# Side-chain replacements in a nanobody designed against ferrous iron transport protein A

The target is ferrous iron transport protein A from Actinomycetes.

Target sequence: MVVLRDCPPGADMTLRAVVAGGRERLRLVELGFVPGARIRVVGRHGASGLVVAVEDTRVALNARTGAALVVEPRP

Starting nanobody, numbered sequentially along the chain: QVQLVESGGGLVQAGGSLRLSCTASGRTFIISGIAWFRQAPGKERDRVSAIYWAGGKIWYHDSVKGRFTISRDNAKNTVYLQMNSLKPEDTAVYYCAAATDVLADEPEDYDYWGQGTQVTVSS

Backbone model:
């Protein structure tokens, strides 16, 4: 398992865990970041930032937020 | 990467209204949300209102709830701040700022800033 921050553009991932505090976790869950969700890495911004698609919604993440999302490759 | 341009500031009497605009250009696809901040002389920069792209979530500081309304025109890459029932205490330079992270909250979470627009509310 890896963190979403480290996934390359084009990666097609399944979310396994959200490692974040209570309020931050709730904000991520509201956006569709729940275990089992499909996440596709659309692109990067800056040195370590990401743009991802979750349930057809594009979301920009910085490195810290991307490191809070534990993922694995889809079959 | 992203440029933000504010407009709509000016001088207004107490009780009056102003509408601020913030237009984004450049790599706007990396923006997760836009917030309005204000800074009065000798004070720290405070967040007034924010609007987030995903989920459409909106936030207001308690001091402006019921008086200020934030909105977004996606087609124009523009965020508006409608300011009604203005008070002398609202006098400040207003900045729009863009975050590239869905969890942005504090000023240091905002990566791109406009140059600011002066709002002066006379008594």
């Amino acid at each position: 398992m890896v963190v979403l921050r480290d996934c390359p553009p084009g990666a097609d991932m399944t979310l396994r865990a959200v490692v974040a505090g209570g309020r931050e976790r709730l904000r991520l869950v509201e956006l569709g970041f729940v275990p089992g969700a499909r996440i596709r890495v659309v692109g990067r911004h800056g040195a370590s930032g990401l743009v991802v698609a979750v349930e057809d919604t594009r979301v920009a993440l910085n490195a810290r937020t991307g490191a809070a999302l534990v993922v694995e490759p889809r079959p | 990467q992203v440029q933000l341009v504010e407009s709509g500031g000016g001088l207004v009497q107490a009780g009056g209204s102003l509408r601020l605009s913030c237009t984004a250009s450049g790599r706007t696809f990396i923006i997760s949300g836009i917030a309005w901040f204000r800074q009065a002389p000798g004070k720290e920069r405070d967040r007034v209102s924010a609007i987030y792209w995903a989920g459409g979530k909106i936030w207001y500081h308690d001091s402006v709830k019921g008086r200020f309304t934030i909105s977004r025109d996606n087609a124009k890459n523009t965020v508006y701040l409608q300011m009604n029932s203005l008070k002398p205490e609202d006098t400040a330079v207003y900045y729009c700022a863009a975050a590239t992270d869905v969890l942005a909250d504090e000023p240091e979470d905002y990566d791109y800033w406009g140059q600011g627009t002066q709002v002066t509310v006379s008594s």

All structures and changes in binding described here are computed predictions, with no laboratory measurement behind them.

(1) T100V, in CDR3 of the binder, is predicted to be severely damaging relative to the starting design, which serves as the baseline. Thr100 rests against target His45 and hydrogen-bonds to it through the backbone. Valine is similar in size but has a methyl in place of the hydroxyl, and the variant cannot be placed reliably on the target. This suggests that the polarity of threonine matters here.

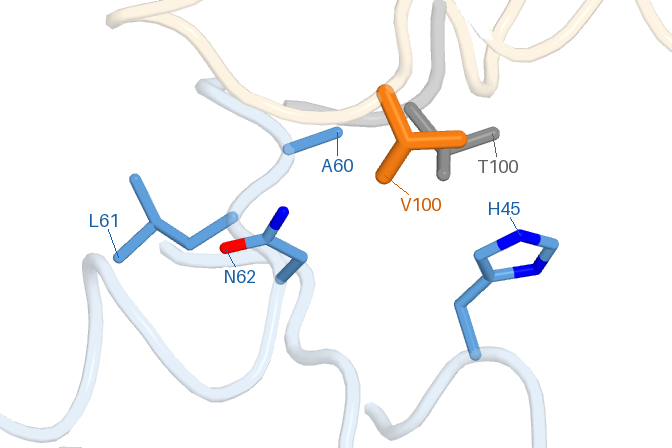
T100V near target His45, Ala60, Leu61 and Asn62, with the old side chain in gray, the new one in orange and target residues in blue. Only one of the repeated predictions is pictured each time, with dashes for its possible hydrogen bonds; some don't hold up in repeat predictions, and the text doesn't count them.

(2) L103F, also in CDR3, is computed to be strongly unfavorable. In the baseline, Leu103 lies against Glu24, Arg27, Leu28 and Thr65, all in helices of the target. With phenylalanine, no dependable binding geometry emerges, possibly because a rigid aromatic ring fits poorly in a space that accepts the smaller, branched leucine.

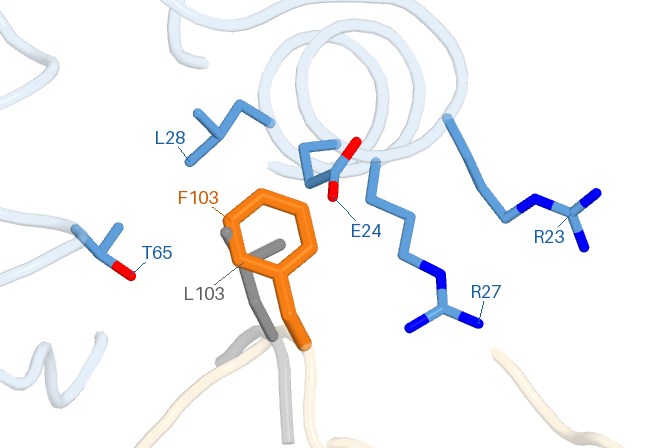
L103F with target Arg23, Glu24, Arg27, Leu28 and Thr65.

(3) The CDR1 replacement I31L is predicted to be highly advantageous. Binder Ile31 has no persistent contact with the target, and the new leucine only grazes target Ala60. Elsewhere, binder Thr100 exchanges its backbone hydrogen bond to target His45 for one with the backbone of target Leu61. Binder Ser32 loses its hydrogen bond to target Ala60, and binder Val102 its packing against target Leu61. These contacts do not readily explain so large a gain, although leucine may alter how the loops settle. The variant becomes the baseline.

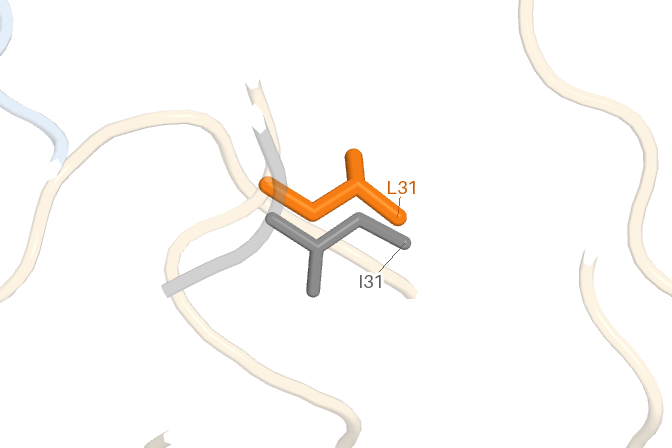
I31L, with no target residue near enough to be drawn.

(4) V102N, in CDR3, is computed to be very unfavorable against the new baseline. Val102 sets its side chain against target Leu31 and Val59, while its backbone hydrogen-bonds to target Arg27 and to the backbone of Ala60. Asparagine leaves the position of the nanobody uncertain. A likely reason is the cost of burying a polar amide among hydrophobic side chains that offer it no hydrogen-bond partner.

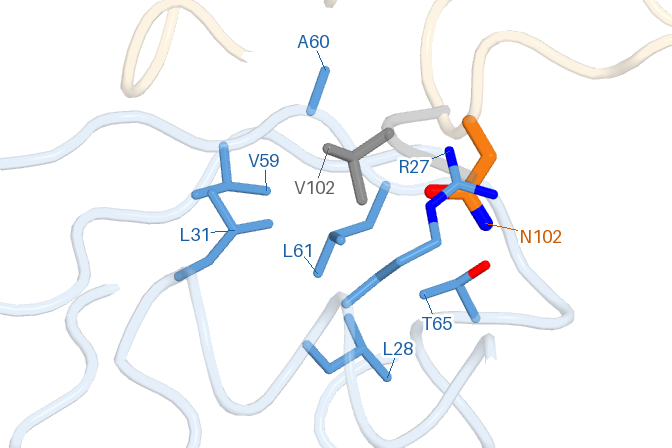
V102N superimposed on the baseline pose, with target Arg27, Leu28, Leu31, Val59, Ala60, Leu61 and Thr65.

(5) In CDR1, S32P is predicted to be highly damaging. Binder Ser32 makes only marginal contact with target Ala60 in this baseline, yet the proline variant yields no trustworthy complex. The loss of so light a contact hardly accounts for this. Proline removes the backbone NH and restricts the chain, so it may distort the loop beside the target strand.

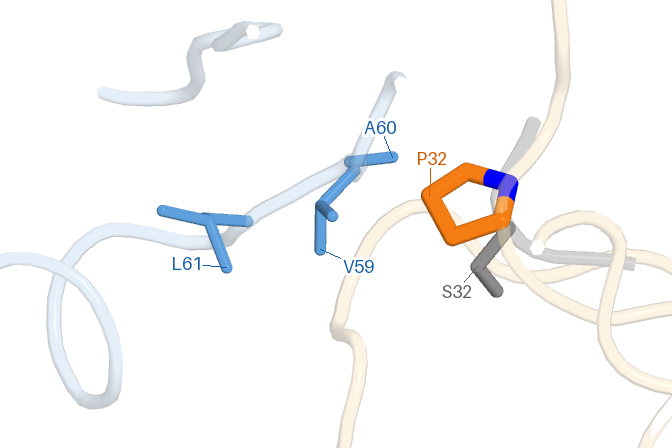
S32P overlaid on the baseline pose, beside target Val59, Ala60 and Leu61.

(6) I30M, in the same loop, is predicted to be tolerated, with essentially no change. Methionine leans on target His45 just as binder Ile30 does. Target Arg27 gains a backbone hydrogen bond with binder Leu103 and a salt bridge with binder Asp105, while the backbone bond between binder Thr100 and target Leu61 disappears. Either hydrophobic side chain seems adequate to cover the histidine, and the baseline keeps isoleucine.

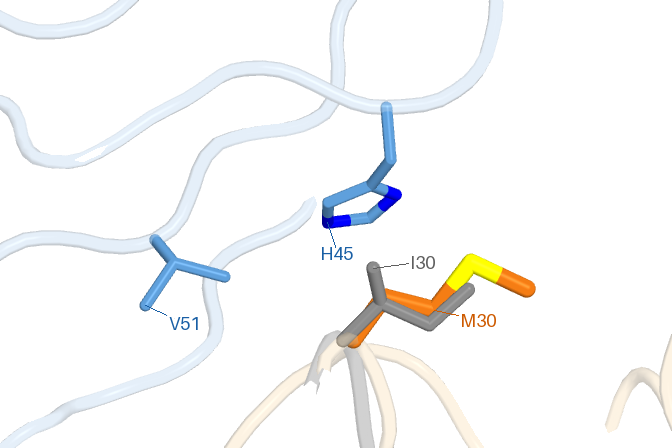
I30M next to target His45 and Val51.

(7) The CDR3 replacement D101Q is computed to be strongly unfavorable. Asp101 sits against target Leu61 and Asn62 and hydrogen-bonds to the Asn62 backbone and to Thr65. The glutamine variant has no well-defined placement. A short carboxylate appears well matched to these donors, whereas the longer, neutral amide may overshoot them.

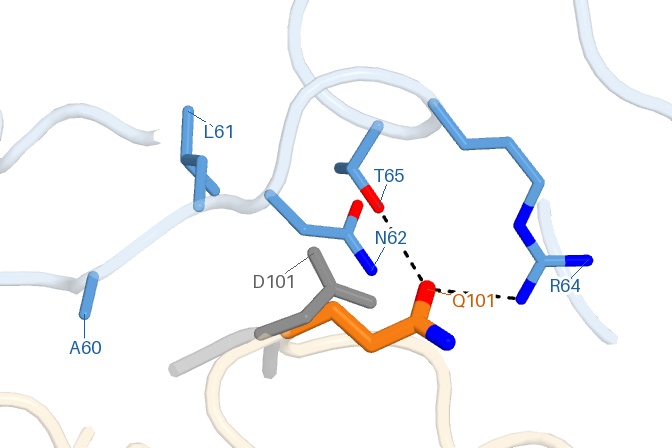
D101Q with target Ala60, Leu61, Asn62, Arg64 and Thr65.

(8) G55R, in CDR2, is computed to be strongly favorable. Binder Gly55 merely brushes target Leu31 and Thr57. Arginine extends along target Leu31, Gly32 and Glu55, hydrogen-bonds to the backbone of target Glu30 and forms a salt bridge with Glu55. Binder Tyr52 and Ala54 also close onto target Leu31, and binder Ser32 regains its bond to the target Ala60 backbone. These additions apparently outweigh the loss of the backbone bond from binder Thr100 to target Leu61 and of the contact between binder Leu103 and target Thr65. The baseline now carries I31L+G55R.

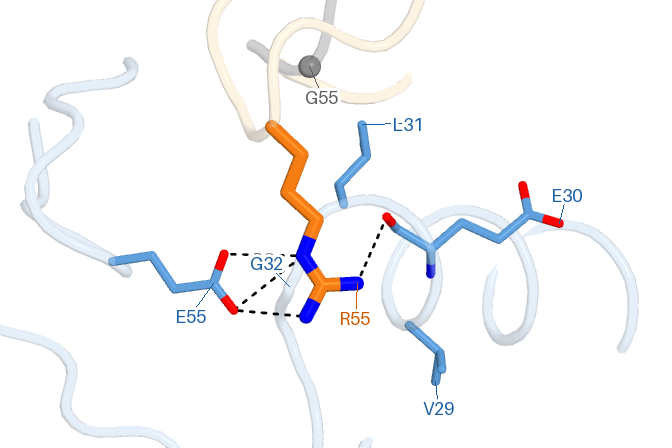
G55R with target Val29, Glu30, Leu31, Gly32 and Glu55.

(9) At the same position, R55K is predicted to be severely damaging. Lysine keeps the salt bridge with target Glu55 and the contact with target Leu31, but gives up the hydrogen bond to the Glu30 backbone and the packing against Gly32 and Glu55. Binder Tyr52 and Val102 separate from target Leu31 and Phe33, respectively, although binder Leu103 returns to target Thr65. Positive charge alone thus seems insufficient, and the broad guanidinium group, with its extra hydrogen-bond donors, probably supplies the difference.

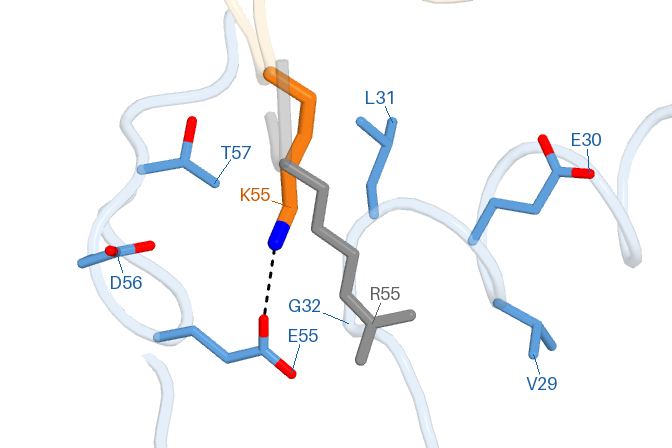
R55K with target Glu30, Leu31, Gly32, Glu55, Asp56 and Thr57.

(10) L103F, now made on the I31L+G55R baseline, is again computed to be very unfavorable. Here Leu103 contacts target Glu24, Arg27 and Leu28 and forms a backbone hydrogen bond to Arg27. The phenylalanine variant still cannot be positioned with confidence, so the added CDR2 contacts do not appear to compensate for a ring at this site.

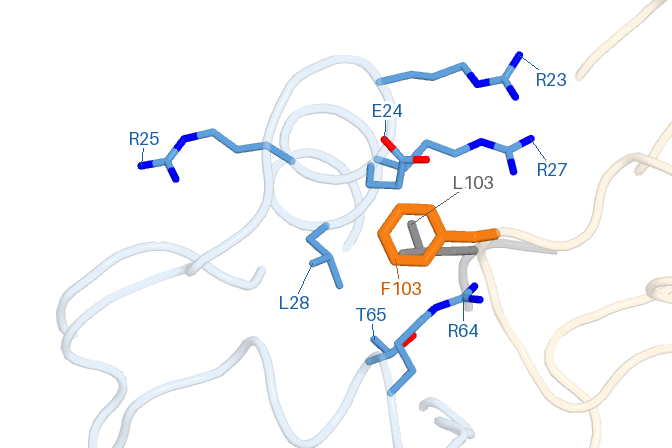
L103F among target Arg23, Glu24, Arg25, Arg27, Leu28, Arg64 and Thr65.

(11) S32F, in CDR1, is predicted to be highly damaging. Binder Ser32 now hydrogen-bonds to the backbone of target Ala60, and with phenylalanine the arrangement of the complex is unresolved. Because I31L loses this bond and is still favorable, crowding against the target strand is a likelier cause than the missing hydroxyl alone.

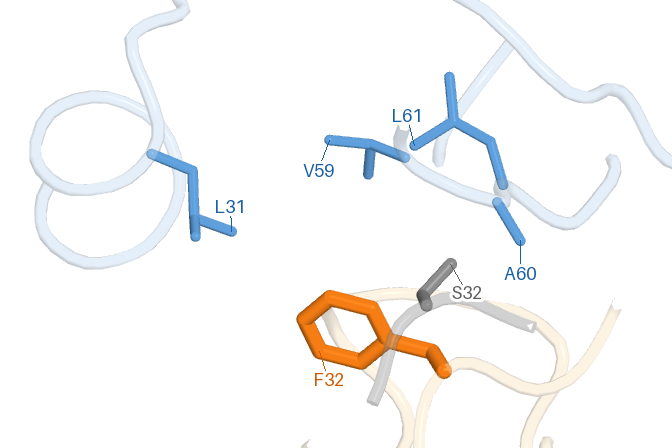
S32F near target Leu31, Val59, Ala60 and Leu61.

(12) V102I, in CDR3, is computed to be unfavorable, though the loss is not drastic. In this baseline, Val102 occupies a hydrophobic patch formed by target Leu31, Phe33, Val59 and Leu61. Isoleucine retains these contacts, reaches target Leu28 and Thr65, and adds a backbone hydrogen bond with Ala60, while binder Leu103 also meets Thr65. The richer contacts do not explain the decline. The extra carbon may strain a site that valine already fills, and the baseline retains valine.

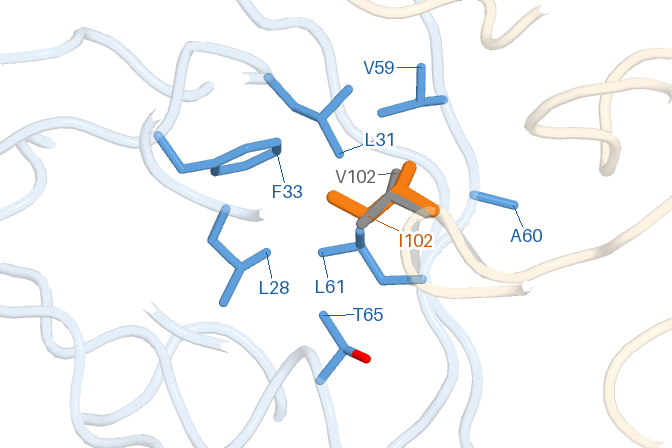
V102I surrounded by target Leu28, Leu31, Phe33, Val59, Ala60, Leu61 and Thr65.

(13) The CDR1 replacement S32M is computed to be strongly unfavorable. Methionine cannot reproduce the hydrogen bond from the serine hydroxyl to the target Ala60 backbone, and no reliable binding mode is found. A flexible side chain fares as poorly as phenylalanine, which supports the inference that there is little room here.

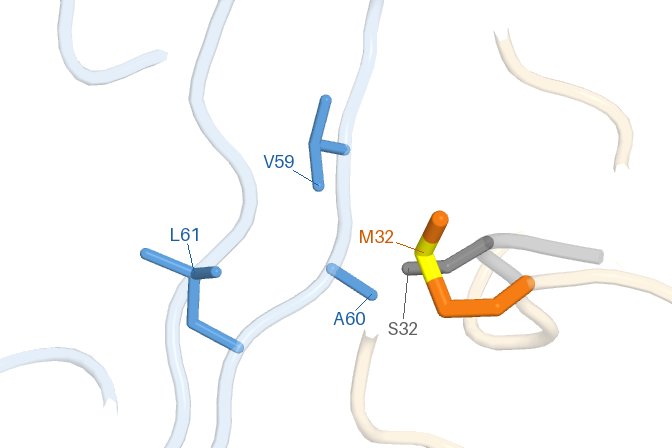
S32M beside target Val59, Ala60 and Leu61.

(14) In CDR2, W53Q is predicted to be severely damaging. Trp53 lies on target Val59, whereas glutamine holds no lasting contact with the target. Other contacts lapse too: binder Ser32 with target Ala60, binder Tyr52 with target Leu31, and binder Arg55 with target Gly32. A salt bridge from binder Lys57 to target Glu30 and packing of binder Leu103 against target Thr65 do not make up the loss. The indole probably both covers a nonpolar surface and braces its neighbors.

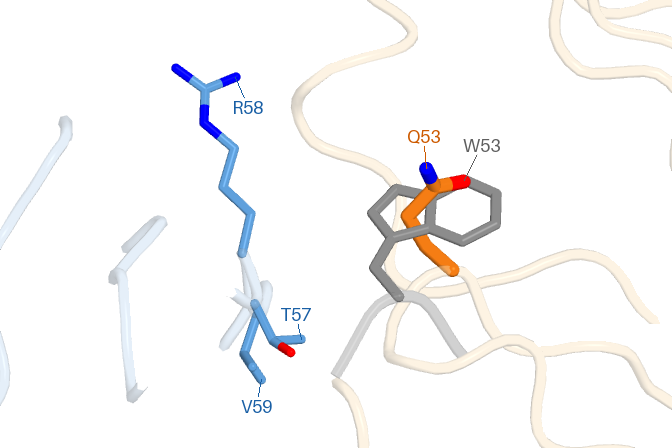
W53Q with target Thr57, Arg58 and Val59.

(15) L103K, in CDR3, is computed to be highly unfavorable. Leucine fits against target Glu24, Arg27 and Leu28, but the lysine variant has no credible docked arrangement. Although lysine could in principle pair with Glu24, it also brings a positive charge near Arg27 and lacks the branched, nonpolar end of leucine. Taken with L103F, this suggests that both shape and hydrophobicity count.

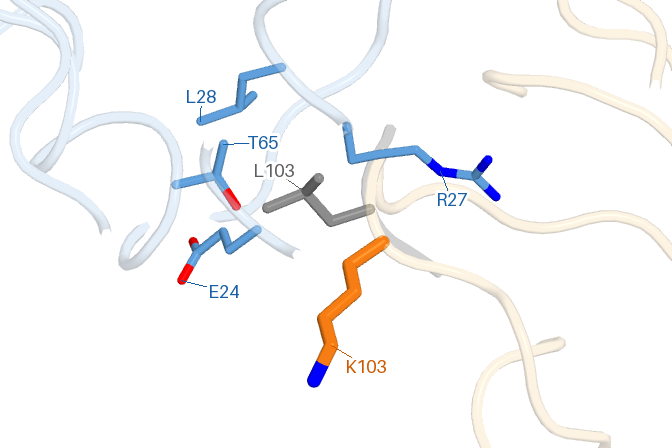
L103K with target Glu24, Arg27, Leu28 and Thr65.

(16) The adjacent replacement A104S is predicted to be very damaging. Ala104 engages the target through a backbone hydrogen bond to Arg27, which serine could also make, yet the placement of the variant is uncertain. The contacts offer no explanation, though the added hydroxyl might disturb the conformation of CDR3.

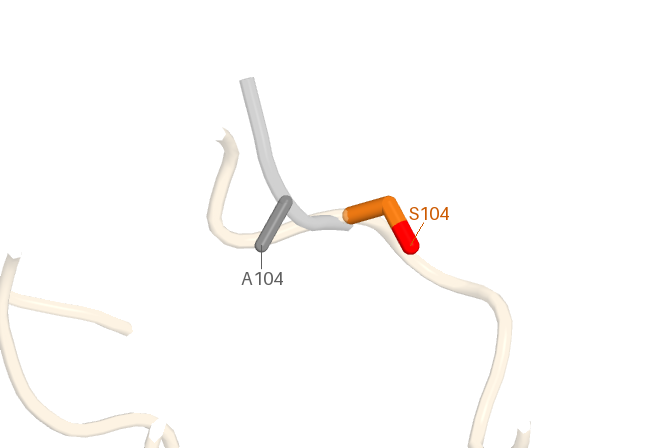
A104S superimposed on the baseline pose, with no target residue close enough to be drawn.

(17) F29L, in CDR1, is predicted to be tolerated, with no clear gain or loss. Binder Phe29 only skims target Val51, and leucine makes similarly faint contact with Val51 and Arg58. The aromatic ring therefore seems to add little at this edge of the interface. Phenylalanine stays in the baseline.

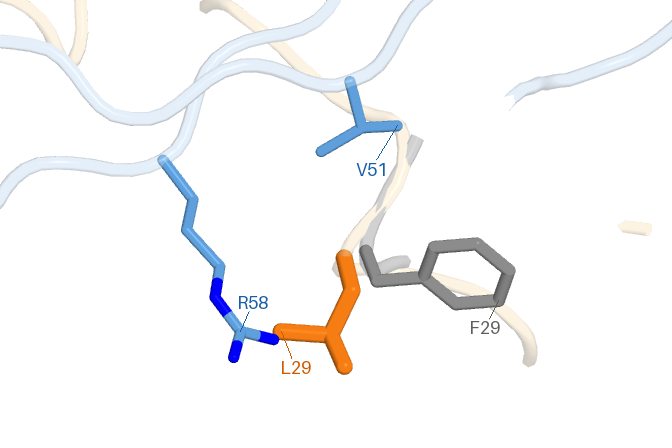
F29L near target Val51 and Arg58.

(18) V102M, in CDR3, is computed to be strongly unfavorable. Valine nestles among target Leu31, Phe33, Val59 and Leu61, while methionine gives no dependable model of the complex. Both are nonpolar, so the longer, unbranched chain is the probable fault. This agrees with the milder penalty for isoleucine, which is larger than valine but shares its β-branching.

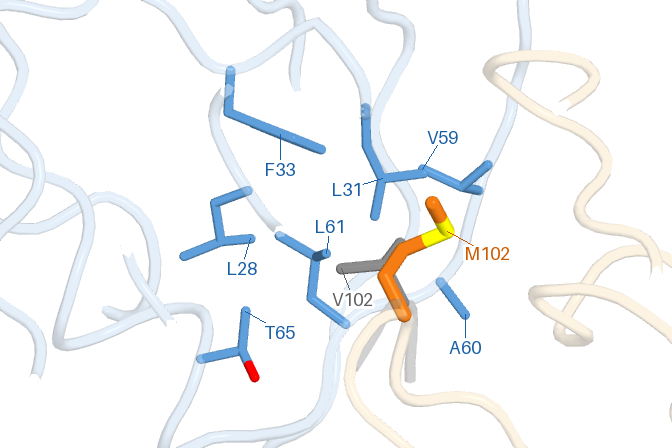
V102M overlaid on the baseline pose, with target Leu28, Leu31, Phe33, Val59, Ala60, Leu61 and Thr65.

The best design overall is I31L+G55R. It is computed to be far more favorable than the starting nanobody, and its interface is predicted with confidence.

Final sequence: QVQLVESGGGLVQAGGSLRLSCTASGRTFILSGIAWFRQAPGKERDRVSAIYWARGKIWYHDSVKGRFTISRDNAKNTVYLQMNSLKPEDTAVYYCAAATDVLADEPEDYDYWGQGTQVTVSS

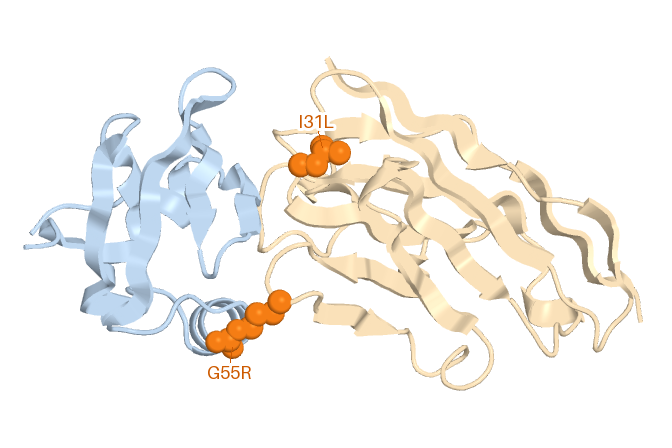
The whole final complex, with the target in pale blue, the binder in pale orange and the side chains of I31L+G55R as orange spheres.

The predictions favor a binder whose CDR3 closely matches the surface where the target's helices meet the strand bearing Val59, Ala60 and Leu61. Binder position 102 calls for a compact, β-branched valine in the hydrophobic patch, and position 103 for leucine against the helix carrying target Arg27 and Leu28. Around them, the preferred residues are threonine at 100 against target His45, a short carboxylate at 101 for target Asn62 and Thr65, and alanine at 104. Binder Asp105 pairs with target Arg27, although no variant tests its contribution.

In CDR2, the predictions favor tryptophan at 53 over target Val59, and arginine at 55, which reaches both target Glu55 and the Glu30 backbone while neighboring binder residues cover target Leu31. In CDR1, they favor leucine over isoleucine at 31 and a small serine at 32. Binder positions 29 and 30 each accept the other hydrophobic residue tried.

The changes to avoid on these predictions are bulk or proline at 32, a larger or polar side chain at 102, an aromatic ring or positive charge at 103, and glutamine at 53 or 101. Even the seemingly conservative T100V, R55K and A104S are predicted to be highly damaging, and V102I shows that added contacts need not improve predicted binding.